Designing a minibinder against a pentatricopeptide repeat-containing protein

The target, a pentatricopeptide repeat-containing protein from rosids: MTSRNLITWTAMISALGLHGYAHEALGRFREMELWGFKPDRMAFIAVLTACRHGGLVREGMELFERMRRSYGVEPEMDHYHCVVDLLAKDGHSREAEKMIASMPFPPDAIIWRSFLAGCMRQGTAKDQPVGHNKFG

The starting binder, a helical miniprotein of 77 residues: MTKEERKEVHKKLVKAARTVRRLVAKYPDFATFPEALRETIVGVSEAPDIKEKNKLIKKLKKQLKEAEKELKKKEKQ

Predicted structure:
């Protein structure tokens, strides 16, 4: 299969995520993997962005780890934007801090805004573990 | 920026993030922290080089320290 086919899969995943079909975007990503396409940085941006918009915390974190460990795709600032926002928005401030600590480069303003917004929400609701608050 | 400089900037920012999380957990009023702090954070991302980034990170640490000091005073009231 050619790189054009990976580009087509990535575009479909992005479109699904943009329109709020996060579970479907994730399903298309897993189908792409099953067909033997090796996701690149853009494919991971598409699926992590979909997870972020859909609040799919467990799924997004699993994909982030698979990106690093299974595919050897080094996360970039855009990937960290997605996972920090995903964690912070859902009340996982301690996990967001740990993610920031694991970055191989300094956080930018977007990371800070996501983290701070999450902390502000937690100021009324306390810290929560990943997957604890399903109605969040 | 060199690799070592990036590591040092990162360490300082992690410490700042930890301080923010601690202050929000301990002081409910910190959750409405001032706009000047946010402006300093945005400034770090826009800084052109390591020298300016470090200057702004130092300013950020000072802002957080002053905020904690003021919150401690308010707590005693």
């Amino acid at each position: 299969m050619t790189s054009r086919n990976l580009i087509t899969w990535t575009a479909m995943i992005s479109a699904l995520g943009l329109h709020g079909y996060a579970h479907e975007a994730l399903g298309r990503f897993r189908e792409m993997e099953l067909w033997g396409f090796k996701p690149d940085r853009m494919a991971f941006i598409a699926v992590l962005t979909a997870c972020r918009h859909g609040g799919l915390v467990r799924e997004g974190m699993e994909l982030f780890e698979r990106m690093r460990r299974s595919y050897g795709v080094e996360p970039e600032m855009d990937h960290y934007h997605c996972v920090v926002d995903l964690l912070a928005k859902d009340g996982h401030s301690r996990e967001a801090e740990k993610m920031i600590a694991s970055m191989p480069f300094p956080p930018d303003a977007i990371i800070w805004r996501s983290f701070l917004a999450g902390c502000m929400r937690q100021g009324t609701a306390k810290d929560q573990p990943v997957g604890h608050n399903k109605f969040g | 920026m060199t690799k070592e400089e990036r590591k040092e900037v990162h360490k300082k920012l992690v410490k700042a993030a930890r301080t923010v999380r601690r202050l929000v957990a301990k002081y409910p009023d910190f959750a409405t922290f001032p706009e000047a702090l946010r402006e300093t954070i945005v400034g770090v991302s826009e800084a052109p080089d390591i020298k300016e980034k470090n200057k702004l990170i130092k300013k950020l640490k000072k802002q957080l320290k002053e905020a904690e000091k003021e919150l401690k005073k308010k707590e005693k009231q």

The site is a mostly helical surface of the target, where hydrophobic residues such as Ile100, Trp112, Phe115, Leu116 and Met120 lie alongside the charged Arg94, Glu97 and Arg113 and a loop carrying Pro106 and Pro107. The binder meets it with its first two helices. All structures and binding outcomes here come from computation, not from measurement. Every mutation is made in the binder, and each design is built on and compared with the current lead, the best design up to that point.

1. Is the design with methionine in place of Phe30 and alanine in place of Lys76 predicted to bind more strongly than the starting binder? Result: Yes, it is predicted to bind more strongly, and it becomes the current lead. Position 30 is in a loop and position 76 in helix 3, and neither keeps up contact with the target before or after. Binder His10 loses its hydrogen bond to the backbone of target Met103 and its contacts with Phe105 and Pro106. The contacts do not explain the gain.

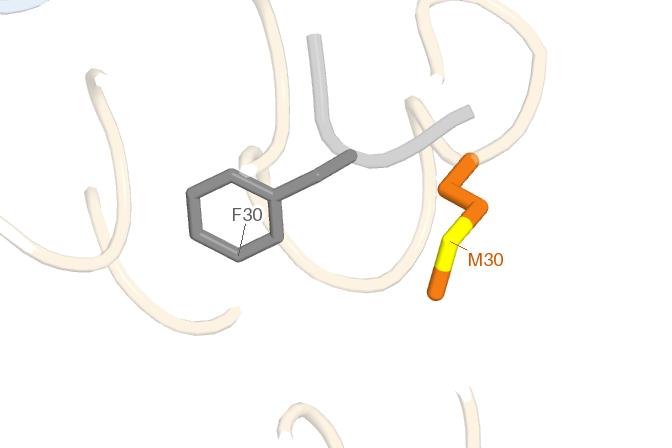
Methionine in place of Phe30, with the old side chain gray and the new one orange; target residues, blue in the close-ups, are too distant to appear here. Throughout, dashed lines are the polar contacts of just the one model drawn; the description keeps to bonds found in a majority of the models.

2. True or false: with leucine in place of Arg18 and alanine in place of Val24, the design is expected to bind less tightly than the current lead. Result: True, predicted binding is far weaker, and both mutations are dropped. Leucine at 18, in helix 1, still lies against target Glu97 but cannot form the arginine's salt bridge. Further along the helix, position 24 only grazes target Cys119, Met120 and Gly123 with either side chain. The lost charge pair is a plausible cause, though the two mutations are not separated.

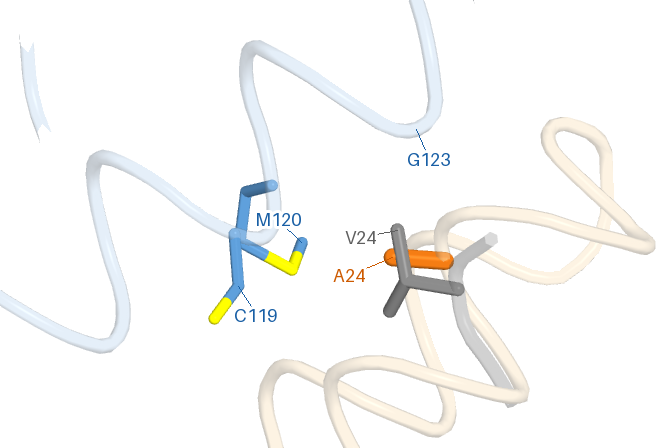
Alanine in place of Val24, with target Cys119, Met120 and Gly123.

3. Does alanine in place of Leu13, together with glutamine in place of Glu46, improve predicted binding, or is it a liability? Result: The pair is a severe liability in the prediction and is not kept. In the current lead, Leu13 in helix 1 rests on target Trp112, while Glu46 in helix 2 touches target Ala109 and forms a salt bridge with Arg113. The new design cannot be placed reliably on the target. Less hydrophobic bulk and a missing negative charge could each contribute.

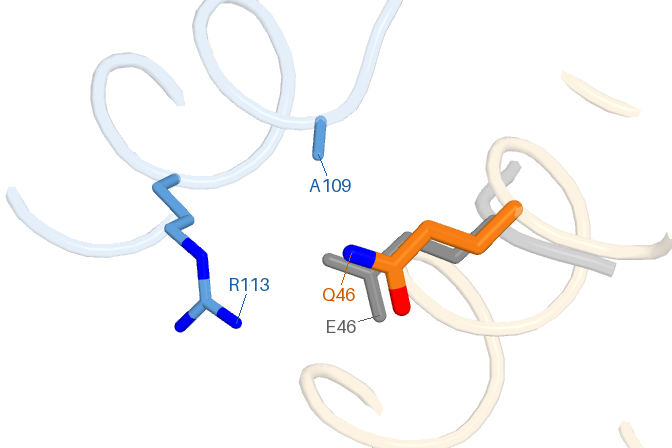
Glutamine in place of Glu46, with target Ala109 and Arg113.

4. Does computed binding rise with tyrosine in place of Arg21? Result: No, it is predicted to fall steeply, so the current lead stands. Arg21, in helix 1, lies against target Ser93, Arg94, Phe115 and Cys119 and forms a salt bridge with Glu97. Tyrosine merely brushes target Cys119 and Gln122, the binder shifts, and its His10 loses the hydrogen bond to the backbone of target Ile100. A rigid, neutral ring seems a poor substitute for a long, positive side chain, even with the like charge of target Arg94 nearby.

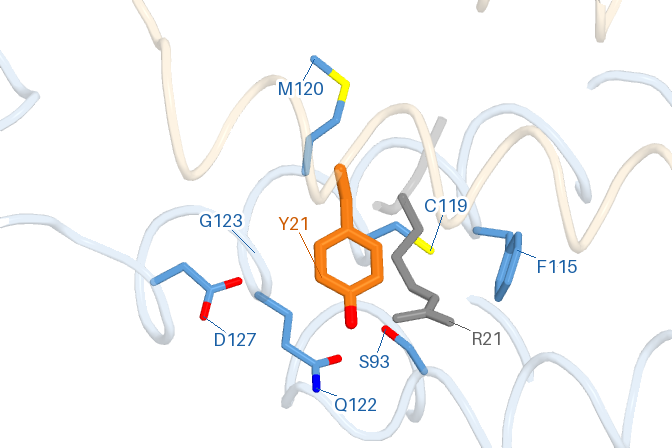
Tyrosine in place of Arg21, with target residues including Ser93, Phe115, Cys119 and Gln122.

5. Is the design with leucine in place of Ala17 and lysine in place of Ser45 predicted to bind more strongly? Result: No, it is predicted to bind far more weakly and is set aside. In the current lead, Ala17 in helix 1 sits against target Trp112 and Phe115, and Ser45 in helix 2 hydrogen bonds to the backbone of target Ala109. Both replacements are much larger and may crowd the interface, but no dependable structure emerges to show this.

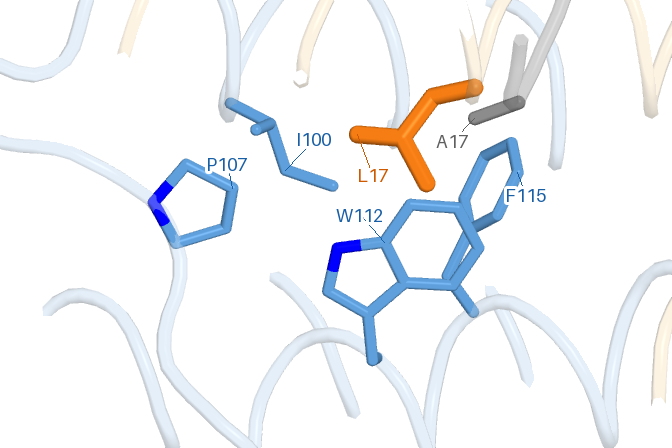
Leucine in place of Ala17, with target Ile100, Pro107, Trp112 and Phe115.

6. True or false: alanine in place of Arg38 is expected to loosen binding. Result: False; modelled binding is tighter, and this design becomes the current lead. Arg38, in helix 2, lies across target Leu116 and Met120, whereas alanine touches only Leu116. A small nonpolar residue may suit this hydrophobic patch better because it avoids drawing a charged group away from water.

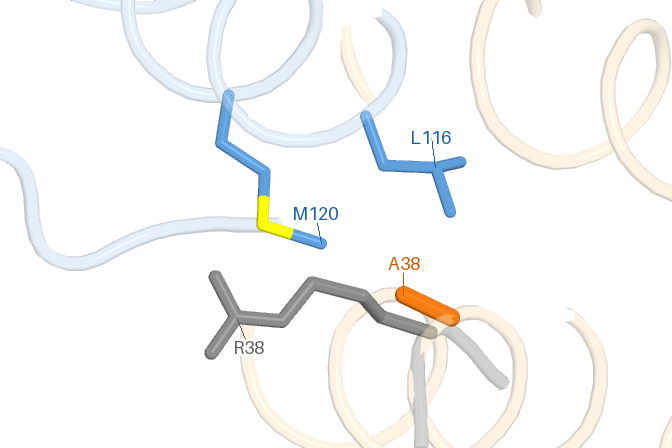
Alanine in place of Arg38, with target Leu116 and Met120.

7. Do isoleucine in place of Val14 and glutamate in place of Val42 improve modelled binding, or are they a liability? Result: They are predicted to be a major liability, and both valines stay. In helix 1, isoleucine keeps the contact with target Ala101 and adds Ile100. In helix 2, glutamate keeps the contact with target Arg113, forms a salt bridge with it and reaches Ala109. These apparent gains leave the loss unexplained, although crowding at 14 or partial burial of a charge at 42 is possible.

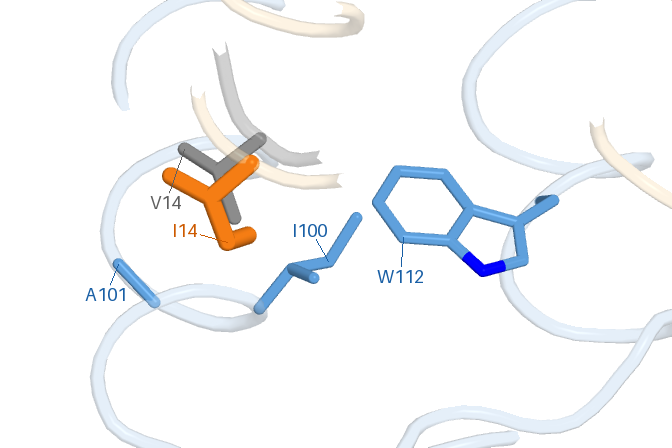
Isoleucine in place of Val14, with target Ile100, Ala101 and Trp112.

8. Does predicted binding rise with glutamate in place of Arg18 and histidine in place of Val42? Result: No, computed binding falls sharply, and neither mutation is kept. Position 18 still touches target Glu97, but the salt bridge gives way to a meeting of two acids, which probably repel. Histidine at 42 loses the valine's contact with target Arg113 and only skims Ala109. The whole binder also moves on the site, and either mutation could be responsible.

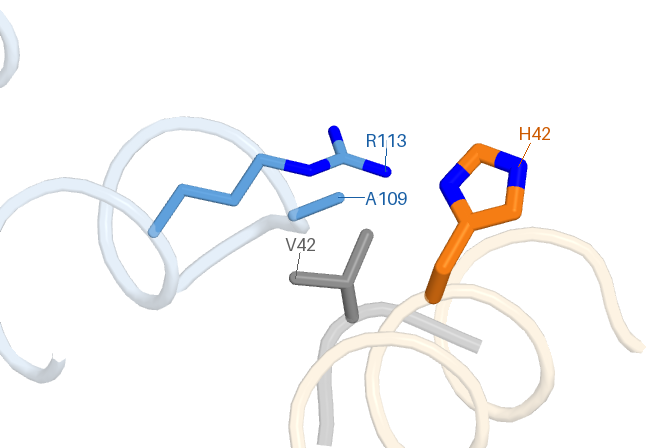
Histidine in place of Val42, with target Ala109 and Arg113 and the old binder overlaid on the new pose.

9. Is the design with lysine in place of Arg21 predicted to bind more strongly? Result: No, it is expected to bind far more weakly, so arginine stays. Lysine preserves the salt bridge with target Glu97 and the contacts with Ser93 and Cys119, but no longer lies against Arg94. Positive charge alone therefore seems insufficient. Arginine's extra reach and broad, flat guanidinium group may be what fits here.

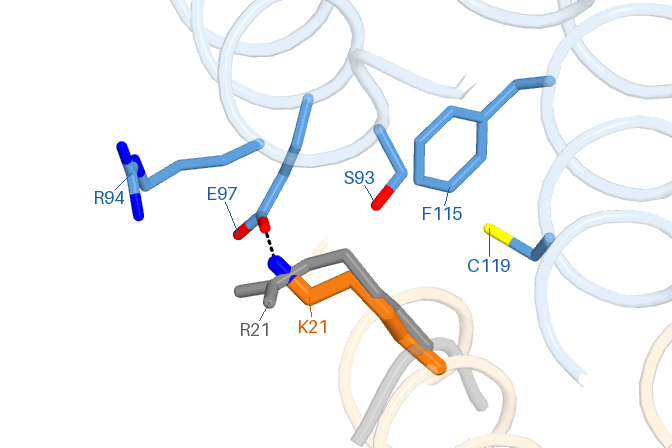
Lysine in place of Arg21, with target Ser93, Arg94, Glu97, Phe115 and Cys119.

10. True or false: with arginine in place of Lys7, the design is predicted to bind less tightly than the current lead. Result: False; predicted binding is roughly equal, and the current lead keeps its lysine. Neither side chain at this helix 1 position makes lasting contact with the target, which fits an exchange of little consequence.

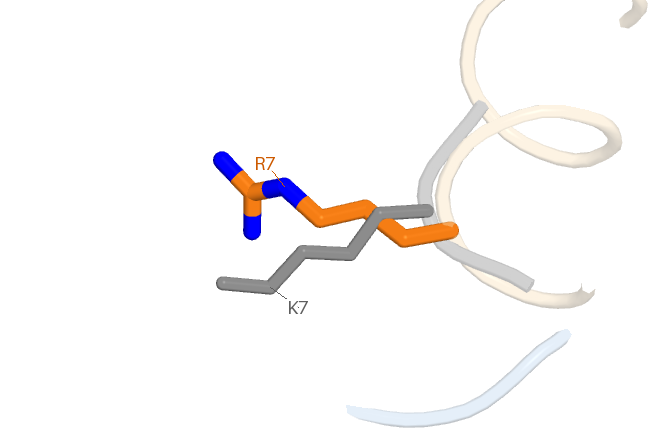
Arginine in place of Lys7, with no target residue near enough to show.

11. Does leucine in place of Ala17, on its own, improve computed binding, or is it a liability? Result: It is a large predicted liability and is discarded. Leucine keeps the alanine's contacts with target Trp112 and Phe115 and adds Ile100 and Pro107. However, the binder is displaced: its Arg6, His10 and Ala38 lose their packing against target Pro106, Ile100 and Leu116, respectively. The likely reading is that leucine is too big for this space and wedges the surfaces out of alignment.

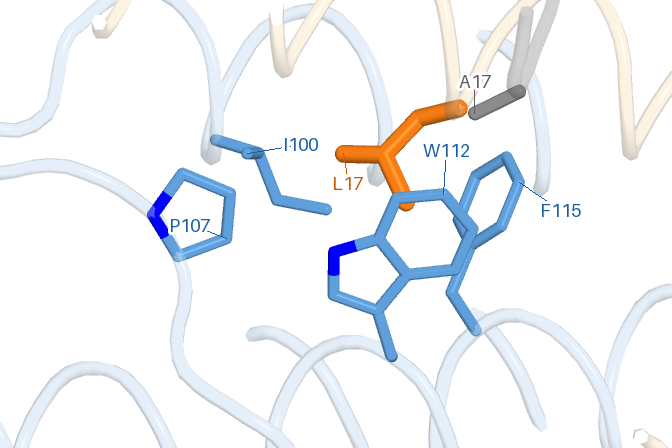
Leucine in place of Ala17 as a single mutation, with target Ile100, Pro107, Trp112 and Phe115.

12. Does modelled binding rise with asparagine in place of Arg6 and arginine in place of Pro28? Result: No, it is predicted to fall, and the current lead is unchanged. Position 6, in helix 1, touches target Pro106 either way. In the binder's loop, Pro28 scarcely reaches target Gly123, while arginine forms a new salt bridge with Asp127. An exposed salt bridge may be worth little, and removing proline may loosen the loop, but an effect of the asparagine cannot be excluded.

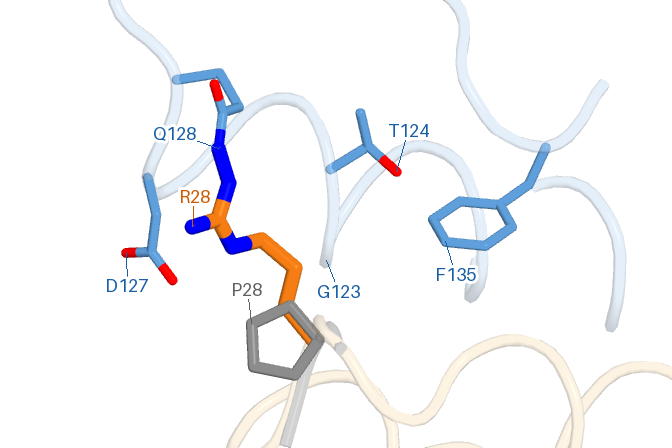
Arginine in place of Pro28, with target Gly123, Thr124, Asp127, Gln128 and Phe135.

13. Is the design with glutamine in place of Arg21 and isoleucine in place of Pro28 predicted to bind more strongly? Result: No, its predicted binding is much weaker, and it is dropped. Its position on the target is too uncertain for contacts to be read. Neutral glutamine cannot replace the salt bridge from Arg21 to target Glu97, which could account for the loss, though the loop mutation may add to it.

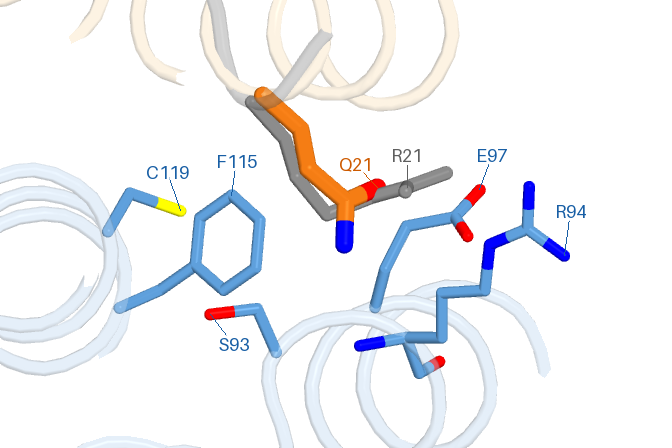
Glutamine in place of Arg21, with target Ser93, Arg94, Glu97, Phe115 and Cys119.

14. True or false: isoleucine in place of Leu13 and lysine in place of Glu35 are together expected to weaken binding. Result: True, modelled binding is less tight, and neither is retained. Isoleucine still rests on target Trp112, but lysine at 35, in helix 2, hardly meets target Met120, which the glutamate lies against. Binder His10 also loses both its hydrogen bond and its packing with target Ile100. Isoleucine's different branching may reseat helix 1, or the charge reversal may be the cost.

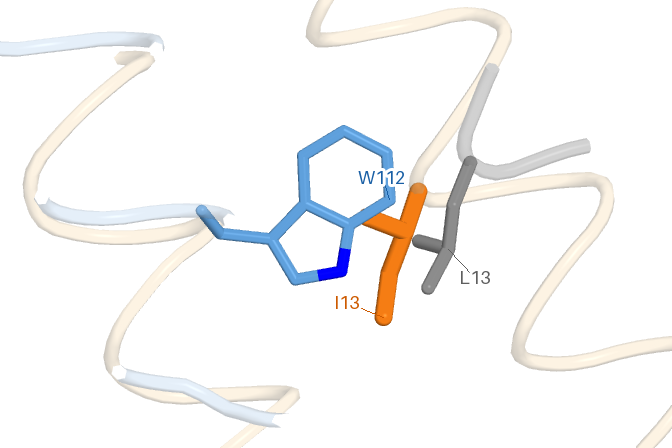
Isoleucine in place of Leu13, with target Trp112.

15. Do glutamine in place of Arg6 and isoleucine in place of Ala31 improve predicted binding, or are they a liability? Result: They improve predicted binding, and both pass into the current lead. Glutamine lies against target Pro106 as arginine does, and position 31, in helix 2, has no persistent contact with the target in either form. The contacts offer no clear reason for the gain, and neither mutation can be credited alone.

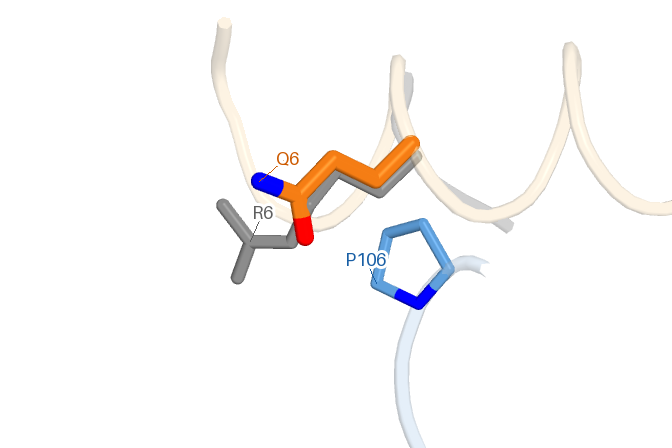
Glutamine in place of Arg6, with target Pro106.

16. Does computed binding rise with aspartate in place of Glu35 and lysine in place of Glu46? Result: No, it is predicted to fall a long way, so both glutamates stay. The shorter aspartate loses touch with target Met120. Lysine at 46 loses both the contact with target Ala109 and the salt bridge with Arg113, which it would tend to repel. Binder Ala38 also leaves target Leu116, suggesting that the pair loosens the hold of helix 2 along its length.

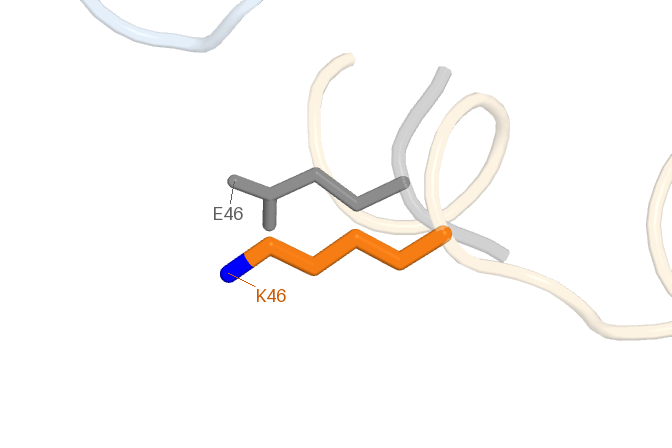
Lysine in place of Glu46, with the old binder overlaid on the new pose and no target residue near enough to show.

17. Is the design with glycine in place of Ala17 predicted to bind more strongly? Result: No, predicted binding is comparable, and alanine stays. Without the methyl group, position 17 makes only glancing contact with target Trp112 and Phe115, at no evident cost. Set beside the leucine result, this suggests that being small matters more here than the packing alanine supplies.

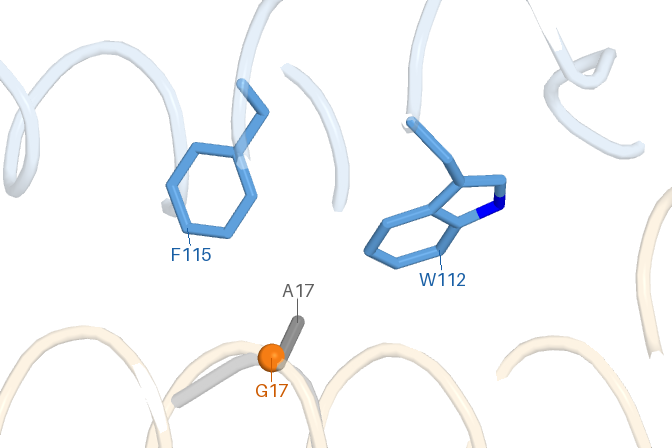
Glycine in place of Ala17, with target Trp112 and Phe115.

18. True or false: arginine in place of Lys55 is predicted to make binding less tight. Result: False; computed binding is about the same, and the mutation is not adopted. Position 55 is in helix 3, where neither side chain steadily engages the target, and the exchange preserves the charge.

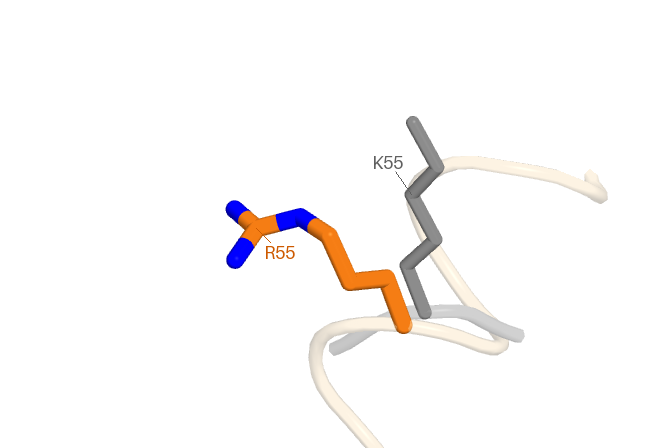
Arginine in place of Lys55, with no target residue near enough to show.

19. Does aspartate in place of Arg21 improve modelled binding, or is it a liability? Result: It is predicted to be a severe liability and is rejected. Arg21 spans target Ser93, Arg94, Phe115 and Cys119 and pairs with Glu97, whereas the aspartate design yields no trustworthy bound arrangement. Aspartate probably lacks the reach for those contacts and brings a negative charge toward target Glu97.

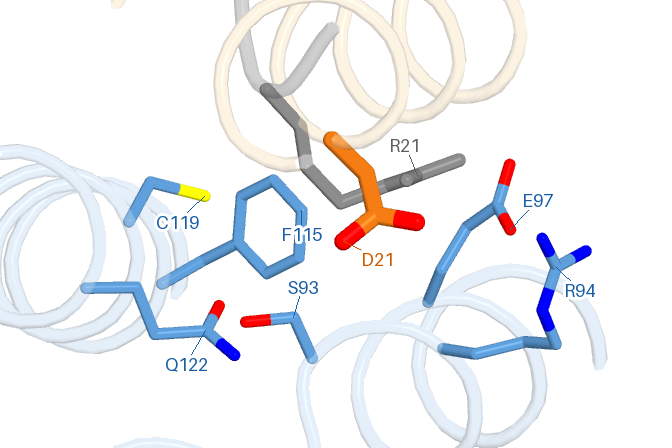
Aspartate in place of Arg21, with target Ser93, Arg94, Glu97, Phe115, Cys119 and Gln122.

The best design overall is design 15: MTKEEQKEVHKKLVKAARTVRRLVAKYPDMITFPEALAETIVGVSEAPDIKEKNKLIKKLKKQLKEAEKELKKKEAQ

It carries glutamine in place of Arg6, methionine in place of Phe30, isoleucine in place of Ala31, and alanine in place of both Arg38 and Lys76. It is predicted to bind far better than the starting binder, and its interface is modelled with confidence.

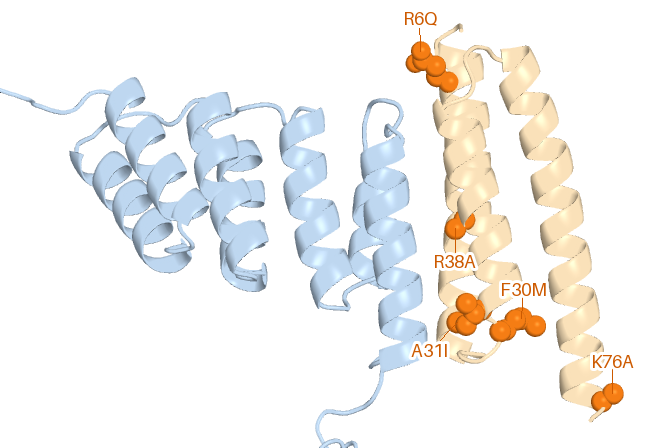
The whole final complex, with the target pale blue, the binder pale orange and the side chains that differ from the start as orange spheres.

What does this target want from a binder? The predictions favor a hydrophobic center, with binder Leu13, Ala17, Val20, Ala38 and Ile41 covering target Trp112, Phe115 and Leu116. Position 17 does best small, as alanine or glycine, and position 38 prefers alanine to arginine, the only gain traced to a single mutation. Nearby, binder His10 hydrogen bonds to the backbone of target Ile100, and binder Glu35 lies against target Met120.

Around that center, the predictions favor complementary charges: binder Arg18 and Arg21 for target Glu97, and binder Glu46 for target Arg113. The case for arginine at 21 is the firmest, since even lysine fares far worse. Support for keeping Leu13, Val14, Arg18, Glu35, Val42 and Glu46 comes only from paired mutations.

The predictions argue against bulk at 17, replacing Arg21, and combinations that remove or reverse the charges at 18 and 46. They also caution against counting on extra contacts, since the designs with new salt bridges at 28 and 42 are both predicted to bind more weakly.